# Mutating a nanobody against Stage V sporulation protein S

The target was the bacterial Stage V sporulation protein S.

Target sequence: MEVLKVSAQSQPKMVAGALAAILRGKSTAELQAVGAAAVNQAIKAIAITRGFVAPNGIDIVTVPAFSSINIDGEERTAIKFLVEPR

Starting nanobody, numbered sequentially rather than by an antibody scheme: EVQLLESGGGEVQPGGSLRLSCAASGFTFSDYIMSWYRQAPGKQREWVSVIFKSGATSYAESVKGRFTISRDNAKNTLYLQMSSLRAEDTAVYYCAKSVIFDPLGGIDYWGQGTLVTVKP

Predicted complex (target, then binder):
């Protein structure tokens, strides 16, 4: 499983490109997002990824969950998105 | 001790090719995501390419179709094959290792860099 961090400044299309490459390689991925703007970029990236992988016959689902992550030595609450083929 | 040692940089004419290498030691190479970044004079460091543990690859739009990232886990070496080089590719290129892919930051360790100059 590969882990991708998404921030407010992330470009959804670039994140989607990485996510699509992982899915085409028959792996799963988890997106980690802290804060509303990052969550927005993560969801946009997942939506774009559906278009990128549809020609490969891959259909994807995502499962959001709360997570704790360590940023600069401090524990923070994040949302993680597990992305996998169905 | 973690070490990342880039090599293969140099001067090249527009349209030319170079192959960069990054020799890694001090960690289990196959357990990490490996990336190339670059920093042009007066600019911020920018992501170029990533190769995941699975072998999956992704590229910045500006280099897609011209650069190829690869890894040889048996030799603990990361590569960047650059072709169709342009003046805007002039930069110091850095090898990076990470656990999480975050092109805007979150890199565990950086190499010292290797200079690529594309002459006008």
């Amino acid at each position: 499983m590969e882990v991708l961090k998404v921030s407010a400044q992330s470009q959804p299309k670039m994140v989607a490109g990485a996510l699509a490459a992982i899915l085409r390689g028959k792996s799963t991925a988890e997106l980690q997002a802290v804060g509303a703007a990052a969550v927005n970029q993560a969801i946009k990236a997942i939506a774009i990824t559906r278009g990128f992988v549809a020609p490969n016959g891959i259909d994807i689902v995502t499962v959001p969950a709360f997570s704790s992550i360590n940023i600069d030595g401090e524990e923070r609450t994040a949302i993680k998105f597990l992305v996998e083929p169905r | 001790e973690v070490q990342l040692l880039e090599s293969g940089g140099g001067e090249v004419q527009p349209g030319g090719s170079l192959r960069l290498s990054c020799a890694a030691s001090g960690f289990t190479f196959s357990d990490y995501i490996m990336s190339w970044y670059r920093q042009a004079p007066g600019k911020q460091r920018e992501w170029v390419s990533v190769i995941f543990k699975s072998g999956a690859t992704s590229y910045a739009e500006s280099v897609k179709g011209r650069f190829t990232i690869s890894r040889d886990n048996a030799k603990n070496t990361l590569y960047l094959q650059m072709s169709s080089l342009r003046a805007e590719d002039t930069a110091v290129y850095y090898c990076a290792k990470s656990v999480i892919f975050d092109p805007l930051g979150g890199i565990d360790y950086w190499g010292q860099g290797t200079l690529v100059t594309v002459k006008p």

All structures and binding outcomes here were predictions computed from modeled interfaces, not measurements.

## Mutant 1: D31→S, S58→A, L104→S

Together, D31→S, S58→A and L104→S reduced predicted binding relative to the starting nanobody, the initial baseline. Binder position 31, in CDR1, made no steady target contact before or after, and position 58, in CDR2, lay against target A18 as either serine or alanine. In CDR3, replacing L104 with serine removed a contact with target Q9. That loss may have mattered, but the three effects could not be separated. None of the mutations was kept.

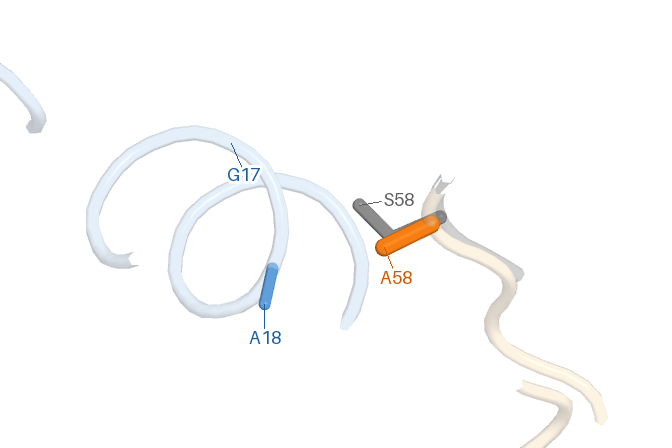
Binder S58→A near target G17 and A18, with the old side chain gray, the new one orange and target residues blue. Dashes in these pictures mark polar contacts in a single prediction; the text follows the consensus of the predictions, so the two can differ.

## Mutant 2: F52→W

F52→W sharply reduced predicted binding. In the baseline, this CDR2 phenylalanine rested against target E2, on a strand, and A18 and I22, on a helix. The tryptophan mutant could not be placed on the target with confidence, so its contacts were unknown. Tryptophan is also aromatic, but its larger double ring may have fitted poorly between strand and helix. F52 stayed.

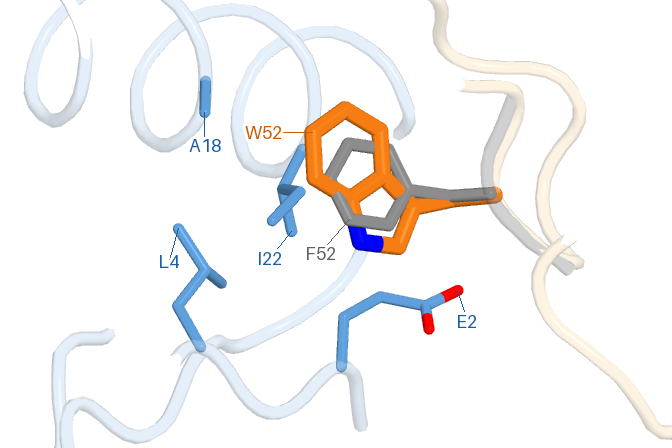
Binder F52→W among target E2, L4, A18 and I22.

## Mutant 3: K53→N

With K53→N in CDR2, predicted binding was greatly reduced. Binder K53 had lain against target E2 and made a backbone hydrogen bond to it, whereas the mutant gave no reliable pose. Asparagine offers the same backbone groups, so the likelier loss was lysine's long, positive side chain beside a negative glutamate. The baseline kept K53.

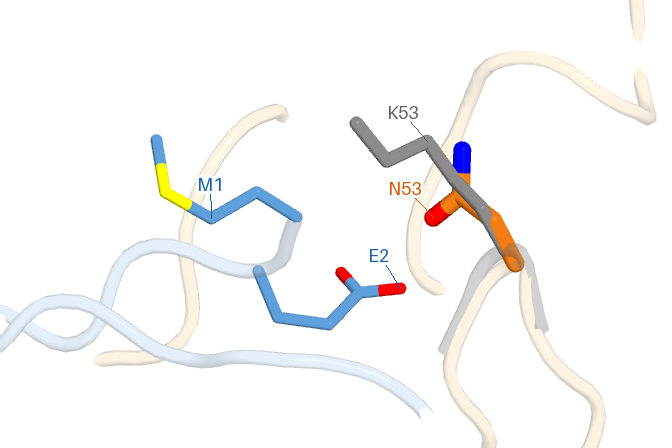
Binder K53→N beside target M1 and E2.

## Mutant 4: S58→F

S58→F improved predicted binding. Serine had touched only target A18, while phenylalanine spread across M14, G17 and A18 of the target helix. Glycine has no side chain, so G17 probably left a flat patch that a ring could cover. Nearby, binder F52 traded target A18 for L4, and binder A56 lost its contact with target A21. This mutant became the baseline.

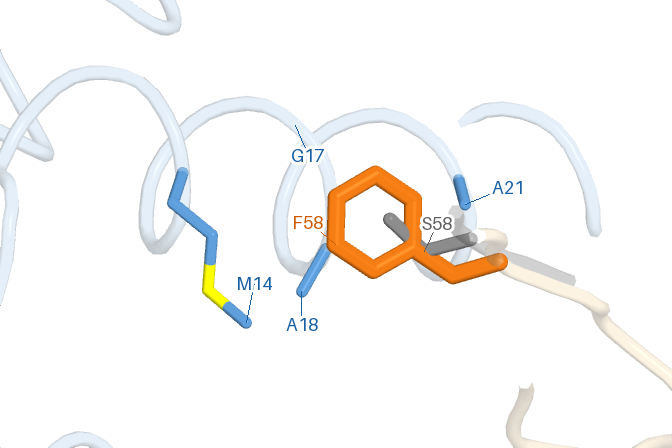
Binder S58→F with target M14, G17, A18 and A21.

## Mutant 5: F52→L, F58→S, L104→G

Combining F52→L, F58→S and L104→G strongly reduced predicted binding, and the nanobody adopted a different pose. Binder L52 met target A18, A21 and I22, where F52 had met E2, L4 and I22. Binder S58 gave up target M14 and A18 but hydrogen-bonded to target R24 and the G17 backbone. Binder G104 did not reach target Q9.

The new hydrogen bonds apparently could not make up for two lost aromatic rings, although no mutation was isolated here. The baseline stood.

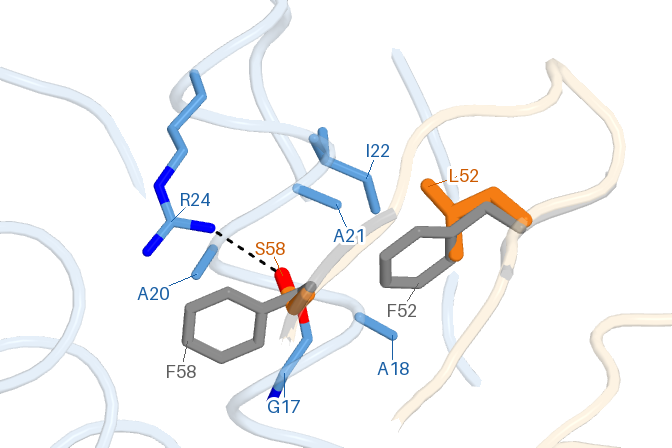
Binder F58→S and F52→L near target G17, A18, A21, I22 and R24, with the old binder laid onto the new pose.

## Mutant 6: V99→S

Predicted binding was much reduced by V99→S, in CDR3. Binder V99 had made no steady contact with the target, and the mutant had no dependable pose, so the contacts did not explain the result. An indirect effect on the shape of the loop was one possibility. The mutant was set aside.

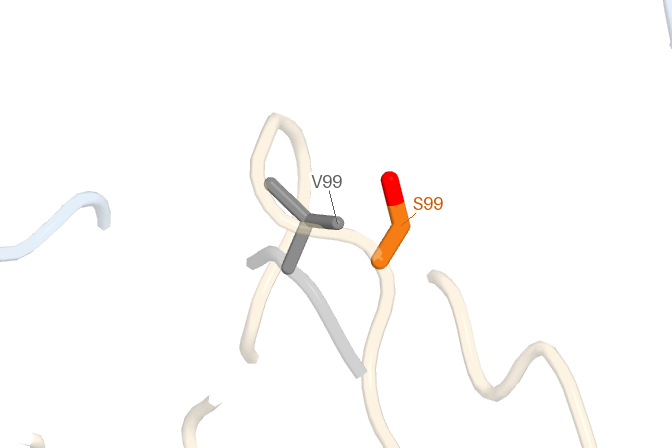
Binder V99→S on the baseline pose, with no target residue close enough to draw.

## Mutant 7: F52→L, F58→R, P103→E

F52→L, F58→R and P103→E together greatly reduced predicted binding. In the baseline, binder F52 touched target E2, L4 and I22, binder F58 covered target M14, G17 and A18, and binder P103, in CDR3, also met M14. No confident model of the mutant complex emerged. Two charged side chains would be expected to suit this nonpolar helix face poorly, though losing the ring at 52 may also have contributed. All three mutations were dropped.

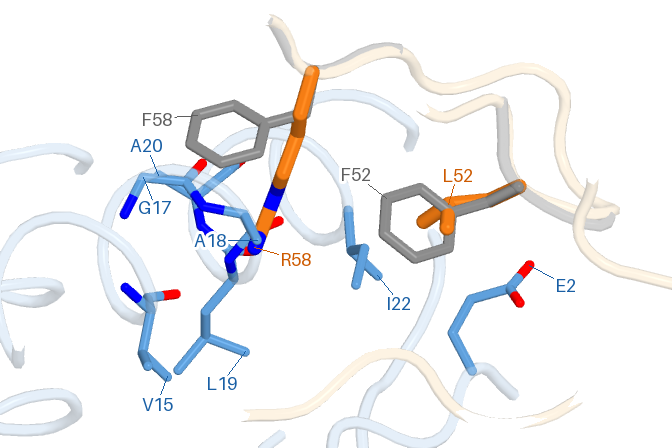
Binder F52→L and F58→R on the baseline pose, near target E2, G17, A18 and I22.

## Mutant 8: F52→N

F52→N left predicted binding severely reduced. The ring that had contacted target E2, L4 and I22 gave way to a small polar amide, and the mutant's placement was uncertain. Since tryptophan had also fared badly here, the site appeared to favor both the hydrophobic character and the particular size of phenylalanine. F52 was retained.

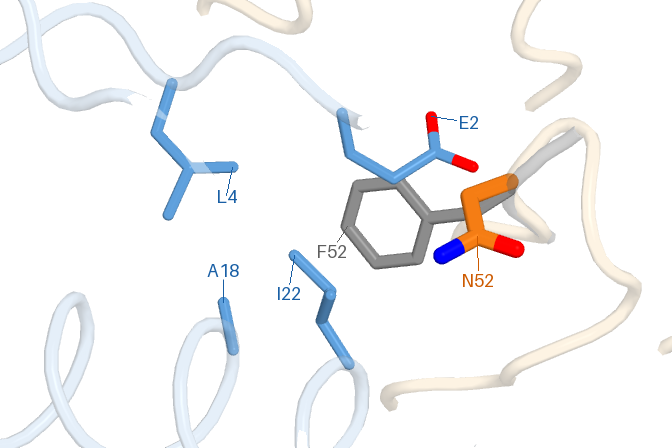
Binder F52→N on the baseline pose, among target E2, L4, A18 and I22.

## Mutant 9: S54→L, I100→V, F101→W

After S54→L, I100→V and F101→W, predicted binding was essentially unchanged. In CDR2, L54 kept the backbone hydrogen bond to target E2. In CDR3, V100 still lay along target V3, L4 and K5. Binder W101 preserved the backbone-to-backbone hydrogen bonds with target V3 and K5, along with packing against L4, M14 and A18. Binder A56 gained a contact with target I22.

Backbone bonds can survive a change of side chain, which may explain this tolerance. With no clear gain, the baseline remained.

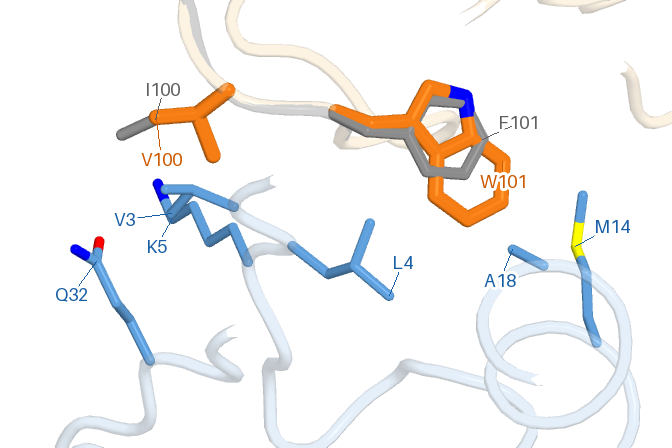
Binder F101→W and I100→V with target V3, L4, K5, M14 and A18.

## Mutant 10: S54→T, F58→Y, I100→D

The combination of S54→T, F58→Y and I100→D sharply reduced predicted binding. Binder S54 had bonded through its backbone to target E2, F58 had covered the target helix, and I100 had lined target V3, L4 and K5. The mutant had no trustworthy pose for comparison. Aspartate may have been a poor substitute for hydrophobic packing along the strand, or tyrosine's hydroxyl may have been awkward against the helix, but no single cause could be assigned. Nothing was carried forward.

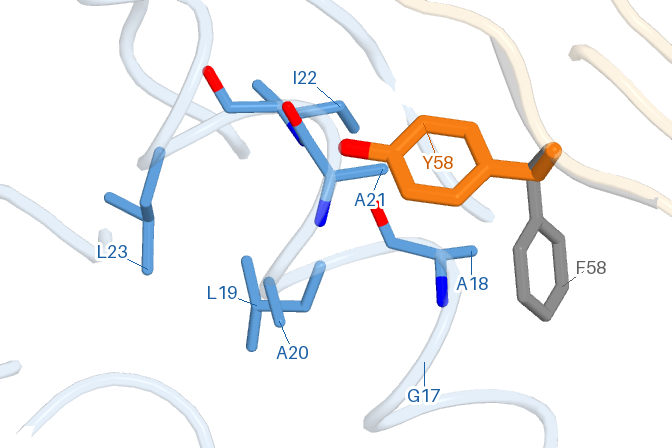
Binder F58→Y on the baseline pose, near target G17, A18, A21 and I22.

## Mutant 11: D102→W

D102→W, in CDR3, left predicted binding about the same. Aspartate had both packed against target K5 and formed a salt bridge with it. Tryptophan kept only the packing, and binder F52 lost touch with target L4. The salt bridge therefore seemed dispensable, or else the large ring compensated by lying along the lysine's hydrocarbon stem. D102 stayed in the baseline.

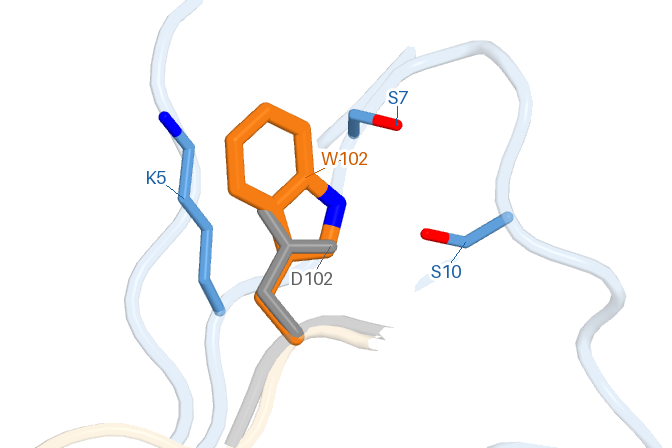
Binder D102→W near target K5, S7 and S10.

## Mutant 12: F58→N

F58→N reduced predicted binding by a wide margin. Asparagine still touched target G17 and A18 but no longer reached M14. Binder A56 regained target A21 and binder F52 lost target L4, partly undoing the shifts seen in mutant 4. Merely touching this helix was apparently not enough, and a polar amide probably covered it less favorably than a broad nonpolar ring. F58 was kept.

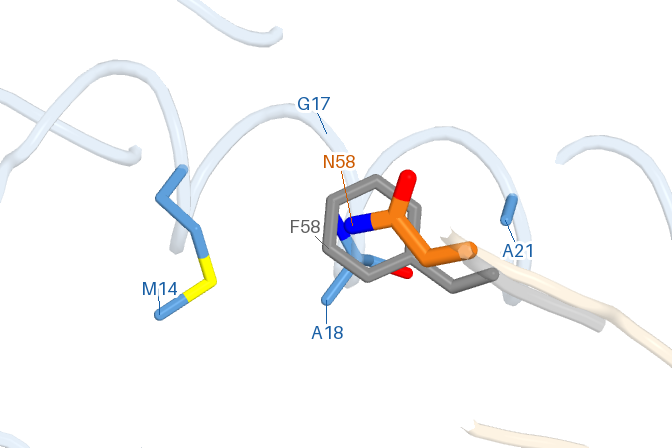
Binder F58→N with target M14, G17, A18 and A21.

## Mutant 13: V99→S, L104→G, G106→D

Three CDR3 mutations, V99→S, L104→G and G106→D, together improved predicted binding. The contacts explained little. Binder S99 only grazed target V3, G104 lost the leucine's contact with target Q9, and position 106 had no steady partner before or after.

V99→S alone had been very unfavorable in mutant 6, so its effect evidently depended on its neighbors. Moving a flexible glycine from 106 to 104 may have let the loop settle differently. All three mutations entered the new baseline.

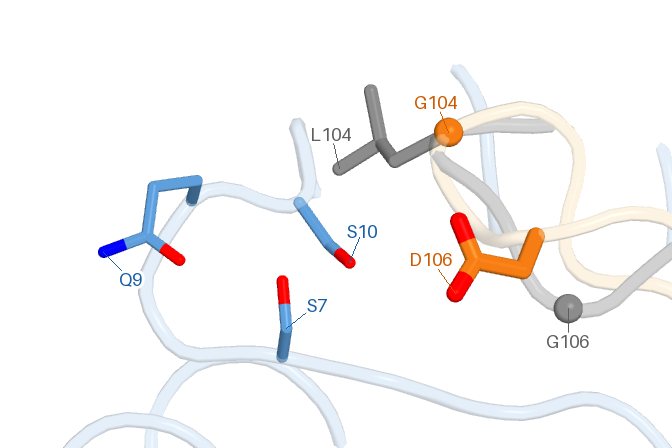
Binder L104→G and G106→D near target S7, Q9 and S10.

## Mutant 14: F101→Q

Predicted binding was heavily reduced by F101→Q. Binder F101 had paired its backbone with target V3 and K5 while packing against target L4, M14 and A18. The glutamine mutant could not be positioned reliably. Tryptophan had been tolerated here in mutant 9, suggesting that a large hydrophobic side chain helped hold the backbone pairing in place. The baseline kept F101.

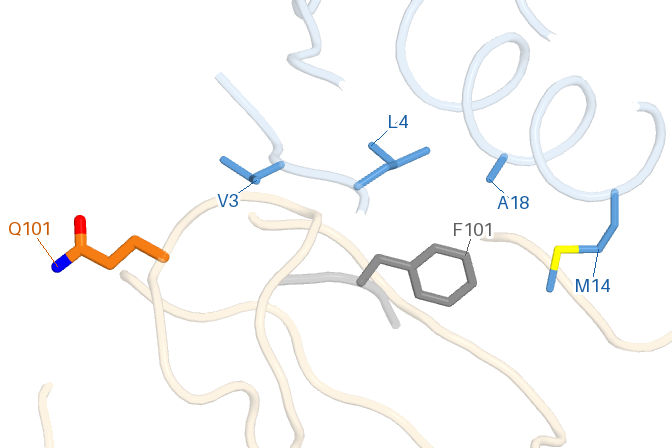
Binder F101→Q on the baseline pose, with target V3, L4, M14 and A18.

## Mutant 15: S54→P, S99→K, D102→G

With S54→P, S99→K and D102→G, predicted binding was greatly reduced. Binder S54 had hydrogen-bonded to target E2, S99 had brushed target V3, and D102 had rested on target K5. The mutant's contacts could not be established. Proline lacks a backbone amide hydrogen and might have broken the bond to E2, while the other two mutations might have disturbed CDR3. None was adopted.

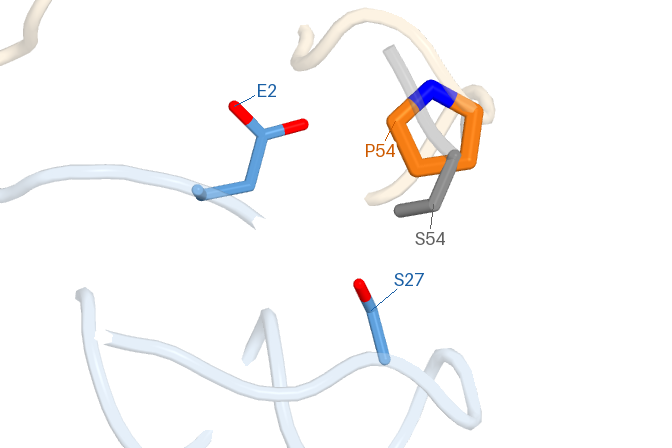
Binder S54→P near target E2 and S27.

## Mutant 16: I33→L, K53→L, S54→I

I33→L, K53→L and S54→I strongly reduced predicted binding. All three binder positions had adjoined target E2: I33, in CDR1, touched it lightly, and K53 and S54 made backbone hydrogen bonds to it. K53 also bonded to the backbone of target M1. The mutant yielded no convincing pose. Losing the lysine was a plausible cause, given mutant 3, but the other mutations could have contributed. The baseline held.

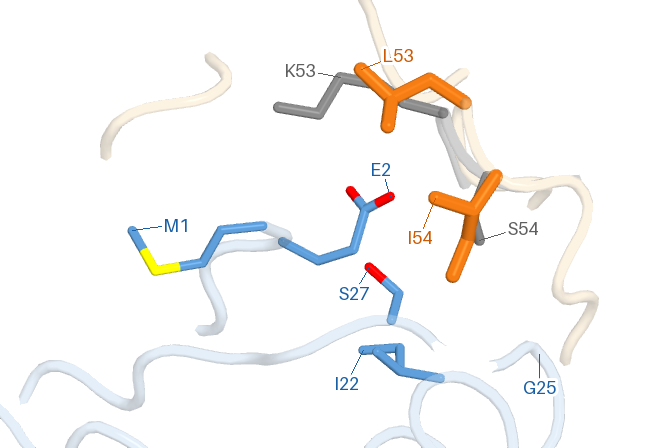
Binder K53→L and S54→I on the baseline pose, near target M1, E2, I22 and S27.

## Mutant 17: P103→F

With P103→F, predicted binding improved. Proline had touched only target M14, whereas phenylalanine reached M14, V15 and A18, probably burying more of the nonpolar helix face. Binder F101 gave up its contacts with target M14 and A18, and binder D106 gained a salt bridge with target K5. The benefit may thus have come from both the new ring and an adjustment of the loop. This mutant became the baseline.

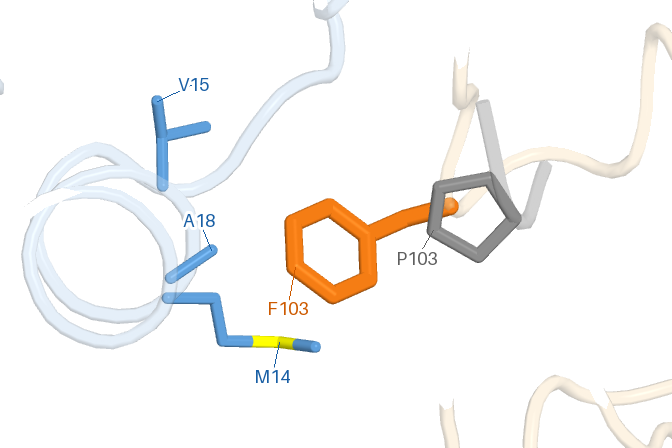
Binder P103→F with target M14, V15 and A18.

## Mutant 18: F58→A

F58→A reduced predicted binding. In this baseline, the ring lay over target G17 and A18, and alanine reached only A18. Binder F52 picked up target A18 and binder A56 picked up target A21 and I22, but these contacts apparently did not replace the ring's coverage of the helix. F58 stayed.

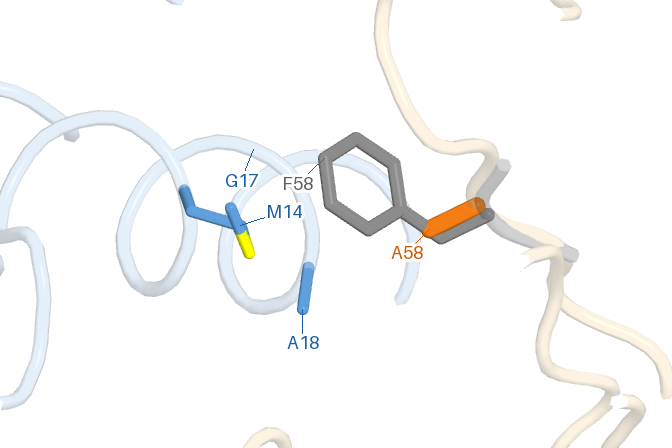
Binder F58→A near target M14, G17 and A18.

## The final design and what the predictions favored

The best design overall was mutant 17, which carried S58→F, V99→S, P103→F, L104→G and G106→D. Its predicted binding was greatly improved over the start, and its interface was modeled with confidence.

Final sequence: EVQLLESGGGEVQPGGSLRLSCAASGFTFSDYIMSWYRQAPGKQREWVSVIFKSGATFYAESVKGRFTISRDNAKNTLYLQMSSLRAEDTAVYYCAKSSIFDFGGDIDYWGQGTLVTVKP

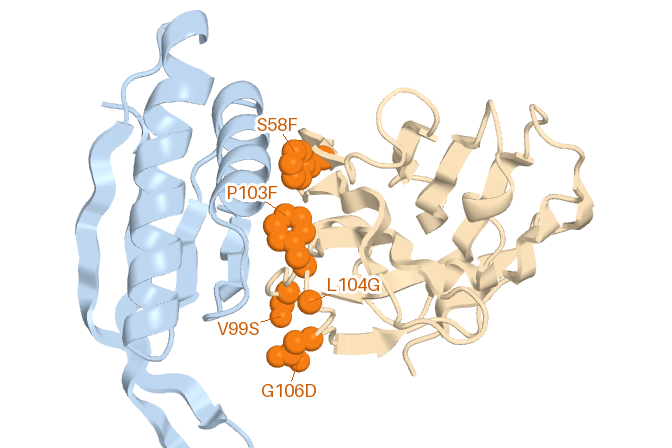
The whole final complex, with the target pale blue, the binder pale orange and side chains that differ from the start as orange spheres.

The predictions favored a binder that covered the target's nonpolar helix face with aromatic rings. Binder F58 lay over target G17 and A18, binder F103 over target M14, V15 and A18, and framework W47 against M14. Binder F52 spanned target I22 and E2.

Along the target's neighboring strand, they favored backbone hydrogen bonds with supporting side chains. Binder position 101 paired with target V3 and K5 and did best as an aromatic residue, beside a branched hydrophobic residue at 100. Binder K53 and S54 held target E2, with lysine preferred at 53 and leucine tolerated at 54. Binder D106 formed a salt bridge with target K5, though its own contribution was never isolated, and the charge at binder 102 appeared optional.

The changes to avoid, by these predictions, were polar replacements at binder positions 52, 58 and 101, a bulkier ring at 52, a small side chain at 58, and loss of K53. Serine at binder 99 was favored only in company with G104 and D106.